Biochemist: The target is a plant Trm112p-like protein: MRLITHNMLSCNIKGVTNGFPLKIEAEKVIEKEVDFNPEFLRHMFAKIEWKALVEAARSLGYAELPEDSSDATAIESSVDDESLLKKLHHALLELHLEEGALVCPETGRKFPVNKGIPNMLLHEDEV

The starting binder is a nanobody, numbered sequentially along its chain: EVQLVESGGGLVQAGGSLRLSCVASGITSYPLLMAWYRQPPGNERDWVATIIVGVKFTADSVKGRFTVSRDNAKNTLYLQMNSLEPEDTATYYCWDDEFDIWGQGTLVTVSS

In silico complex, binder last:
């Protein structure tokens, strides 16, 4: 599971109102190269929850993202920040949770991740 | 075993519409991140649109004209293409993140 997907996931259990971000319990993390696409990254930056991404990236062993989104606003600017855009690229797209779990921050419900695939299926009594 | 098959390409007049389909087979759960790319003749592959957990993203060049959508019951990704222009002529590819697979592509030709 890529962190771009993690940033879009919430716990959708009936009655949960604070199901984002999902906590990560990482058992196996891998890296996969992805072609750099700055247009795509600019679109993603506009819609991502920055603090959630920074915390998730650290959970996968990557601490190079700036903690403050104001430093990250330079990603949309052409001024000397291709290196910062490449850090975003690496965190969003190249880090994979291969084995582990995603945990609802409100209920503690665990959603398993196996072979990079999160199982977000809800039980009948959770809908 | 997991396969993506694109369809719906063809020849269309400028200003026309097409709907592309990408059927995923050999999957027991639906993928959370899928995308459309296109490769114009003699050019590099360009990003067109992405859907992530139902959230849609569209390249600026096709924004307002192209819409990505998914039918989870049919394991099918769609690309609705409206107000087609000659510059939209390309082979269109479906991609799935969870299995890191591409379809074989479907050719779209827009004539003036």
């Amino acid at each position: 599971m890529r962190l771009i997907t993690h940033n879009m996931l919430s716990c959708n259990i009936k009655g949960v109102t604070n199901g984002f971000p999902l906590k990560i319990e990482a058992e196996k993390v891998i890296e996969k190269e992805v072609d750099f696409n700055p247009e795509f990254l600019r679109h993603m930056f506009a819609k991502i929850e920055w603090k959630a991404l920074v915390e998730a990236a650290r959970s996968l062993g990557y601490a190079e993202l700036p903690e403050d989104s104001s430093d990250a606003t330079a990603i949309e600017s052409s001024v000397d920040d291709e290196s910062l855009l490449k850090k975003l690229h690496h965190a969003l797209l190249e880090l994979h949770l291969e084995e582990g779990a995603l945990v609802c921050p409100e209920t503690g419900r665990k959603f398993p991740v196996n072979k990079g695939i999160p199982n977000m299926l809800l039980h009948e009594d959770e809908v | 075993e997991v396969q993506l098959v694109e369809s719906g390409g063809g020849l269309v007049q400028a200003g026309g519409s097409l709907r592309l389909s990408c059927v995923a087979s050999g999957i027991t759960s639906y993928p959370l991140l899928m995308a459309w790319y296109r490769q114009p003749p003699g050019n590099e592959r360009d990003w067109v649109a992405t859907i992530i957990v139902g959230v849609k993203f569209t390249a600026d060049s096709v924004k307002g004209r192209f819409t990505v959508s998914r039918d989870n019951a049919k394991n099918t990704l769609y690309l609705q293409m409206n107000s087609l222009e000659p510059e939209d002529t390309a082979t269109y590819y479906c991609w799935d993140d969870e299995f890191d697979i591409w379809g074989q592509g479907t050719l779209v030709t827009v004539s003036s």

What is the site like?

Structural biologist: The target's helices supply Ile4, Thr5, Met8, Glu39, Phe40, His43, Met44, Lys47 and Leu93, and its loops Arg2, Leu9, Asn37, Ile117, Pro118 and Met120. Every structure and binding effect we discuss is computed, not measured.

Biochemist: The first candidate changes the binder's valine 55 to isoleucine in CDR2 and aspartate 97 to tryptophan in CDR3.

Structural biologist: Val55 touches the target's Met8, and Asp97 forms a salt bridge with its Arg2. The pair is predicted to diminish binding. Ile55 keeps Met8, while Trp97 reaches the target's Val34 and Leu93. The binder's Asp100 now pairs with Arg2, apparently without making up for the original bridge.

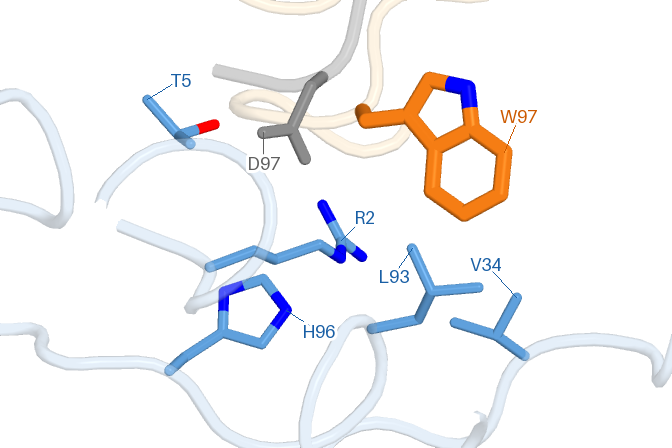
Aspartate 97 to tryptophan near the target's Arg2, Val34 and Leu93, with the old side chain gray, the new orange and target residues blue. In every panel, a dashed line is a polar contact in that particular model; the text counts only contacts that most of the models share.

Biochemist: What about valine 53 to glycine in CDR2, with aspartate 97 to glutamine?

Structural biologist: Val53 rests on the target's Met8 and Leu9, and Asp97 pairs with Arg2. Predicted binding diminishes sharply. Gly53 makes no lasting contact, neutral Gln97 cannot form the salt bridge, and the binder shifts. Either loss could be responsible.

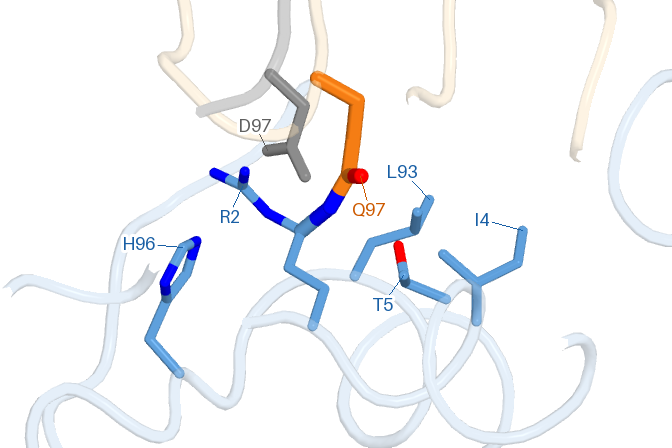
Aspartate 97 to glutamine near the target's Arg2 and Leu93.

Biochemist: And leucine 33 to isoleucine, in CDR1?

Structural biologist: Leu33 only grazes the target's Arg2, Ile4 and Thr5, yet the substitution is predicted to diminish binding greatly. Ile33 grazes the same residues, and the binder's Ile52 loses Thr5. That hardly explains so large an effect.

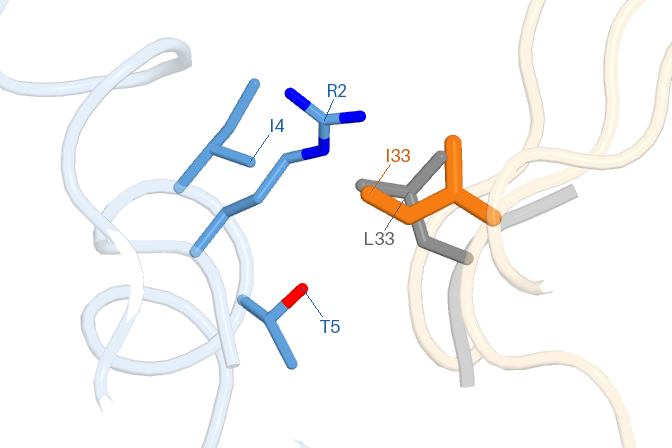
Leucine 33 to isoleucine beside the target's Arg2, Ile4 and Thr5.

Biochemist: Next, phenylalanine 57 to tryptophan in CDR2 and glutamate 98 to aspartate in CDR3?

Structural biologist: Phe57 lies against the target's Met8, Met44 and Lys47, and Glu98 against its Ile117. Predicted binding is essentially unchanged. Trp57 adds a hydrogen bond to the His43 backbone and Asp98 keeps Ile117, but the binder's Trp47 loses Glu39 and its Ile52 loses Met44. Gains and losses may cancel.

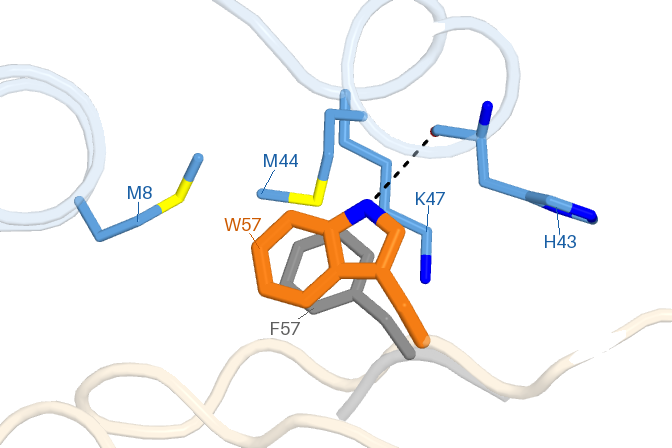
Phenylalanine 57 to tryptophan among the target's Met8, His43, Met44 and Lys47.

Biochemist: How about serine 29 to alanine with leucine 33 to lysine, both in CDR1?

Structural biologist: Ser29 brushes the target's Ile117, and Leu33 its Arg2, Ile4 and Thr5. This is predicted to diminish binding severely, and no reliable bound arrangement emerges. Lysine's positive charge near Arg2 is a plausible cause, though not an isolated one.

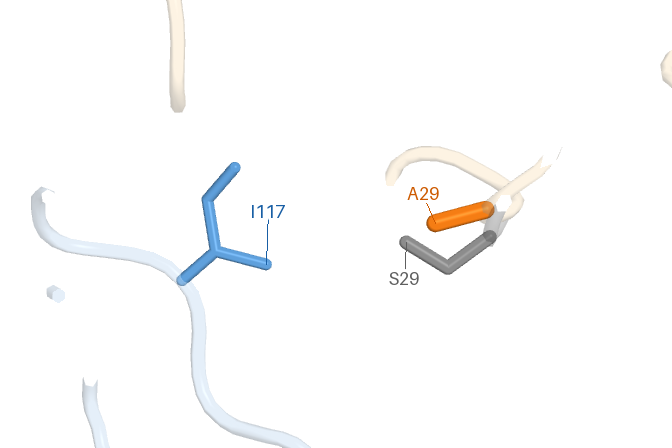
Serine 29 to alanine near the target's Ile117, overlaid on the earlier design's pose.

Biochemist: Take leucine 32 to glutamate in CDR1, with threonine 50 to tyrosine in CDR2.

Structural biologist: Leu32 sits on the target's Thr5, Leu9 and Pro118, and Thr50 on its Phe40. Binding is predicted to diminish steeply. Glu32 keeps only Thr5, and although Tyr50 still meets Phe40, the binder's Ile52 loses Met8 and Met44. A charge may suit that greasy patch poorly, or the ring may crowd its neighbors.

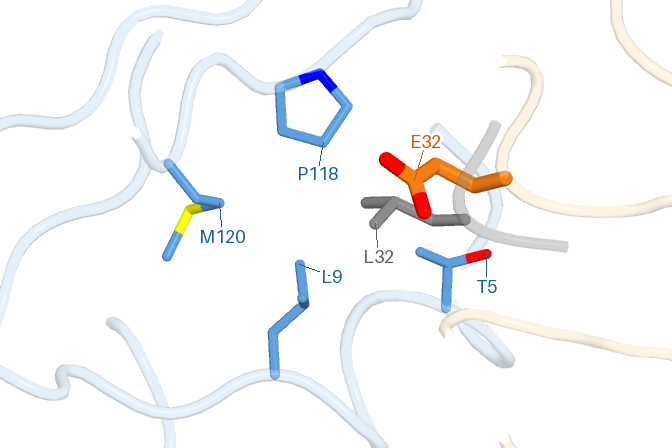
Leucine 32 to glutamate near the target's Thr5, Leu9 and Pro118.

Biochemist: What does isoleucine 52 to histidine do?

Structural biologist: Ile52, in CDR2, nestles among the target's Ile4, Thr5, Met8 and Met44. Histidine is predicted to diminish binding drastically, leaving no dependable pose. A flat, polar ring probably fits this largely hydrophobic hollow badly.

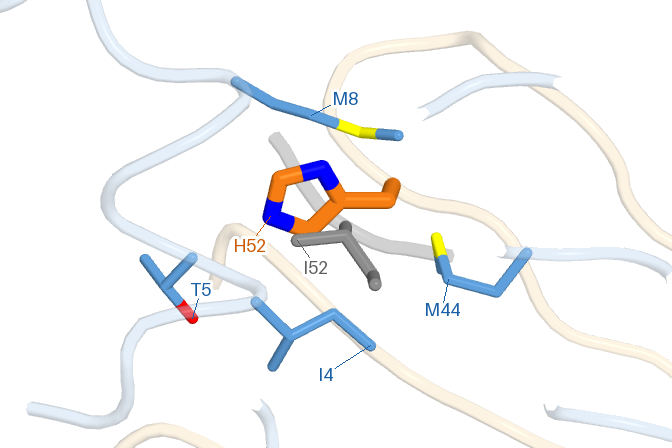
Isoleucine 52 to histidine among the target's Ile4, Thr5, Met8 and Met44.

Biochemist: Then tyrosine 30 to isoleucine in CDR1, with phenylalanine 99 to tyrosine in CDR3?

Structural biologist: Tyr30 has no consistent partner, while Phe99 leans on the target's Ile117. Together they are predicted to boost binding, and this becomes the working design. Ile30 likewise has no partner, and Tyr99 keeps Ile117. Elsewhere, the binder's Phe57 gains His43 and its Asp60 nestles against Glu39. The contacts don't reveal which substitution helps.

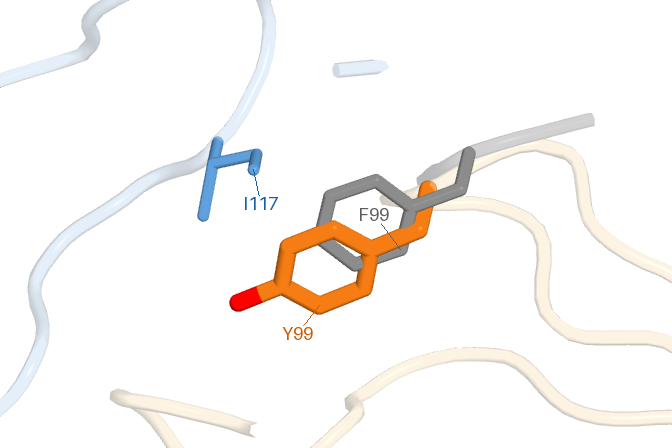
Phenylalanine 99 to tyrosine beside the target's Ile117.

Biochemist: On that background, leucine 32 to histidine?

Structural biologist: Leu32 covers the target's Thr5, Leu9 and Pro118. Histidine is predicted to boost binding and joins the working design. It holds Thr5 and Pro118 but not Leu9, so extra contact isn't the explanation. Perhaps a polar, usually neutral ring suits a spot between a hydroxyl and a proline.

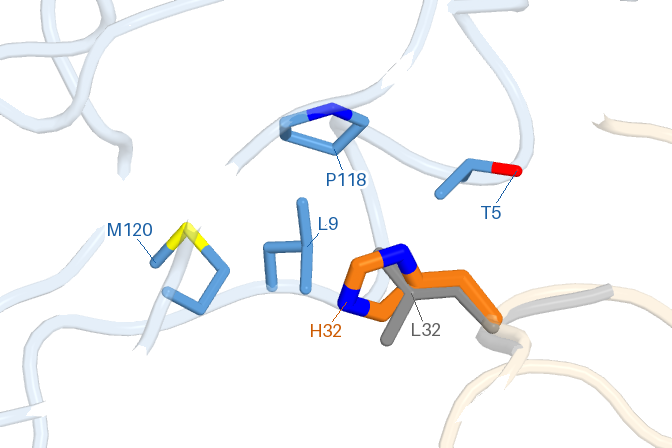
Leucine 32 to histidine near the target's Thr5, Leu9 and Pro118.

Biochemist: What of phenylalanine 57 to leucine with tyrosine 99 to aspartate?

Structural biologist: Phe57 now touches the target's His43, Met44 and Lys47, and Tyr99 its Ile117. Predicted binding is much diminished. Leu57 adds Phe40, but the binder's Lys56 loses its backbone hydrogen bond to Lys47, and Asp99 lets go of Ile117. A small, charged side chain is probably a poor partner for isoleucine.

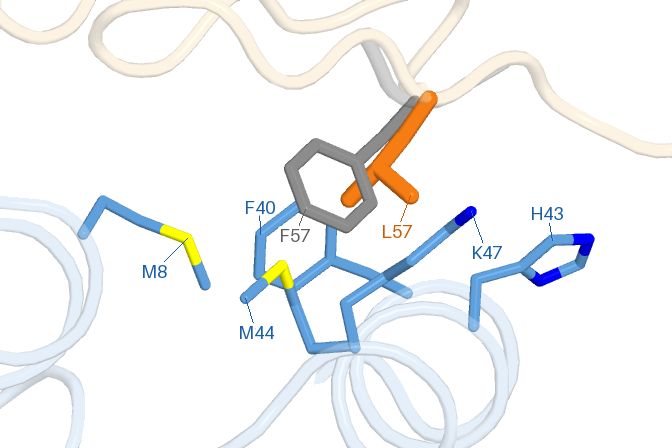
Phenylalanine 57 to leucine near the target's Phe40, His43, Met44 and Lys47.

Biochemist: And phenylalanine 57 to leucine with aspartate 97 to phenylalanine?

Structural biologist: Phe57 has those same partners, and Asp97 bridges to the target's Arg2. This too is predicted to diminish binding heavily. Leu57 behaves as before, while Phe97 reaches Leu93 and gives up the salt bridge, with the binder's Asp100 again stepping in. The lost bridge may matter, but leucine is common to both candidates.

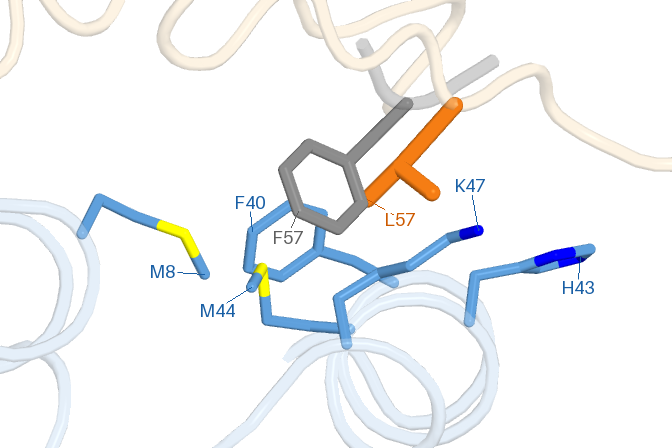
Phenylalanine 57 to leucine beside the target's Phe40, His43, Met44 and Lys47.

Biochemist: Consider lysine 56 to arginine with phenylalanine 57 to tyrosine, both in CDR2.

Structural biologist: Lys56 makes a backbone hydrogen bond to the target's Lys47, and Phe57 touches His43, Met44 and Lys47. The prediction is strongly diminished binding. Both new residues keep those contacts, so the cause is unclear.

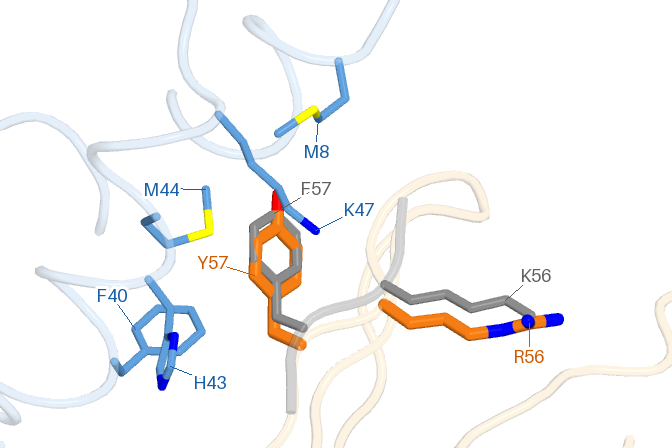
Lysine 56 to arginine and phenylalanine 57 to tyrosine near the target's His43, Met44 and Lys47.

Biochemist: What about leucine 33 to glutamate?

Structural biologist: Leu33 here just skims the target's Ile4 and Thr5. Glutamate is predicted to diminish binding greatly, despite gaining a salt bridge with Arg2 and a hydrogen bond to Thr5. Stripping water from a charged group may cost more than those bonds repay.

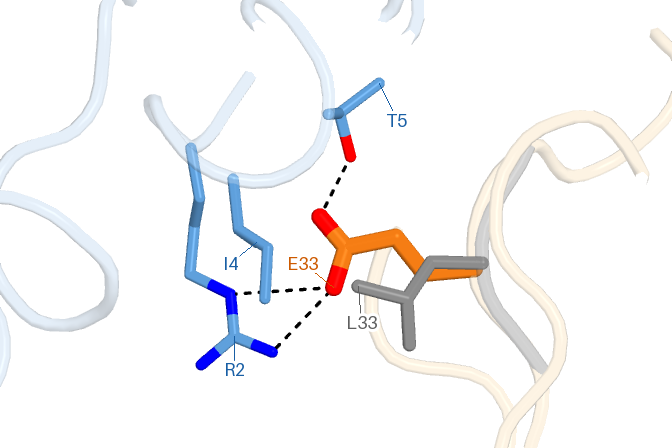
Leucine 33 to glutamate beside the target's Arg2, Ile4 and Thr5.

Biochemist: And phenylalanine 57 to tyrosine with alanine 59 to arginine, also in CDR2?

Structural biologist: Phe57 rests on the target's His43, Met44 and Lys47, while Ala59 scarcely reaches its Glu39. Predicted binding diminishes markedly. Tyr57 adds Phe40 and Arg59 forms a salt bridge with Glu39, but the binder's Trp47 loses Glu39 and its Val55 loses Met8. The new bridge may disturb existing packing, although Tyr57 is also suspect.

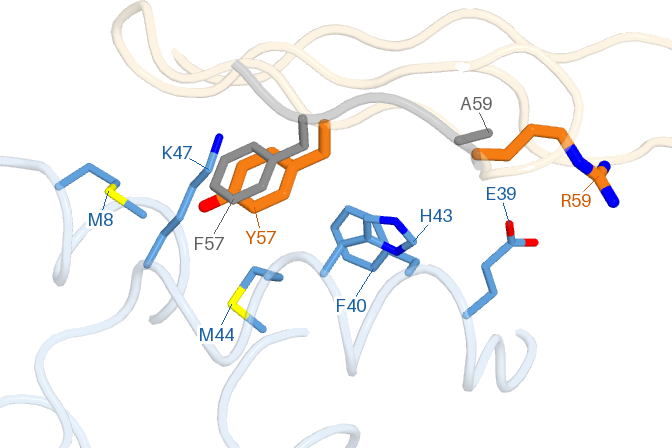
Phenylalanine 57 to tyrosine and alanine 59 to arginine near the target's Glu39, Phe40 and His43.

Biochemist: How does leucine 33 to tyrosine fare with phenylalanine 57 to valine?

Structural biologist: Leu33 skims the target's Ile4 and Thr5, and Phe57 meets its His43, Met44 and Lys47. The combination is predicted to boost binding and becomes the working design. Tyr33 settles against Arg2 and Ile4, plausibly supplying a broad surface without a charge. Val57 adds Phe40, while the binder's Ile52 gains Met44 and its Val55 gains Lys47. Leu57 made similar contacts, so those alone don't explain it, and neither substitution can take sole credit.

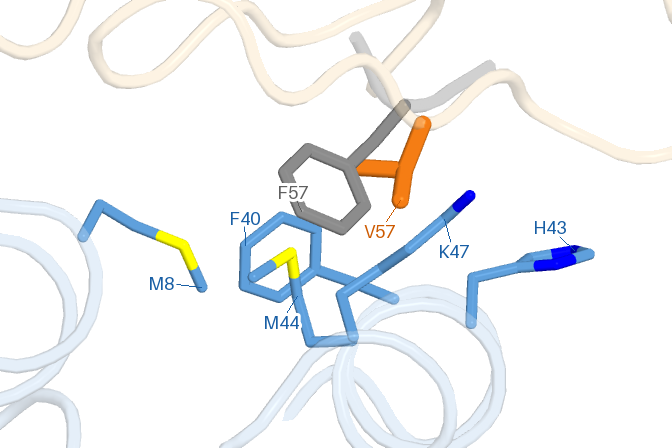
Phenylalanine 57 to valine near the target's Phe40, His43, Met44 and Lys47.

Biochemist: From there, isoleucine 52 to alanine with tyrosine 99 to histidine?

Structural biologist: Ile52 contacts the target's Ile4, Thr5, Met8 and Met44, and Tyr99 its Ile117. Binding is predicted to diminish sharply. Ala52 retains only Met8, His99 hardly reaches Ile117, and the binder shifts, pulling His32 off its patch. Alanine probably leaves the hollow underfilled.

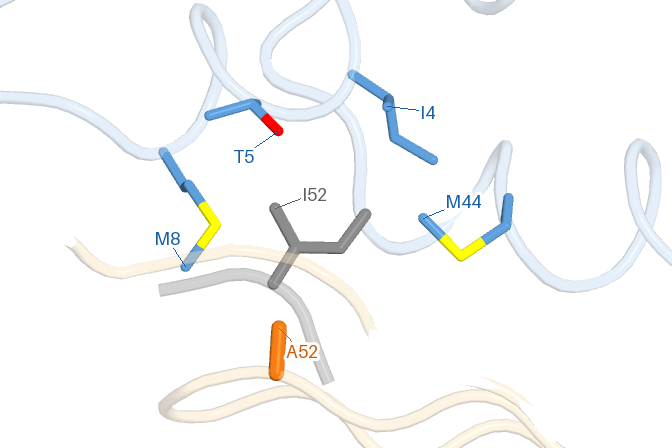
Isoleucine 52 to alanine among the target's Ile4, Thr5, Met8 and Met44.

Biochemist: And threonine 50 to asparagine with aspartate 97 to tyrosine?

Structural biologist: Thr50 touches the target's Phe40, and Asp97 pairs with its Arg2. These are predicted to diminish binding substantially. Asn50 only brushes Phe40 and Met44, and Tyr97 trades the salt bridge for contact with Ile4 and Phe40. The binder shifts and His32 loses its partners, suggesting that an anchor has gone.

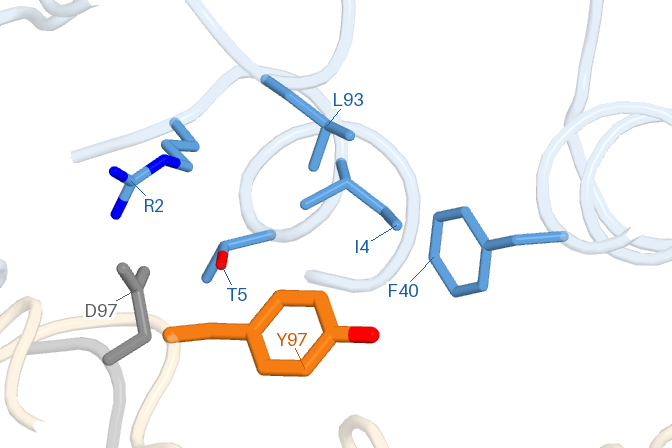
Aspartate 97 to tyrosine near the target's Arg2, Ile4 and Phe40.

Biochemist: Which design comes out best overall?

Structural biologist: The one carrying Ile30, His32, Tyr33, Val57 and Tyr99. Its interface is modelled with confidence, and it is predicted to bind far better than the start: EVQLVESGGGLVQAGGSLRLSCVASGITSIPHYMAWYRQPPGNERDWVATIIVGVKVTADSVKGRFTVSRDNAKNTLYLQMNSLEPEDTATYYCWDDEYDIWGQGTLVTVSS

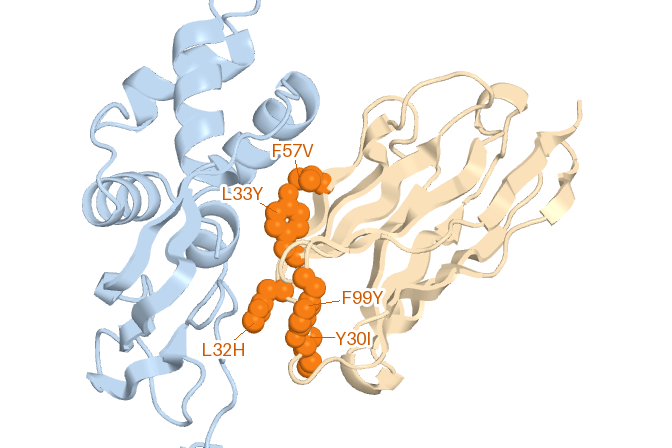
The final complex, with the target pale blue, the binder pale orange and side chains that differ from the start as orange spheres.

Biochemist: So what does this target want from a binder?

Structural biologist: The predictions favor a hydrophobic CDR2, with Ile52 filling the hollow by the target's Met8 and Met44, flanked by Thr50 and valines at 53, 55 and 57. The binder's framework Trp47 and Asp60 meet the target's Glu39 and His43. In CDR1, they favor histidine at 32 against Thr5 and Pro118, and tyrosine at 33, seen only alongside Val57, against Arg2 and Ile4. In CDR3, they favor Asp97 for Arg2 and an aromatic such as Tyr99 for Ile117, though both positions change only in paired substitutions.

They argue against a small or polar residue at 52, losing the charge at 97, or adding one at 32, 33 or 99. A new salt bridge alone is no assurance of better predicted binding.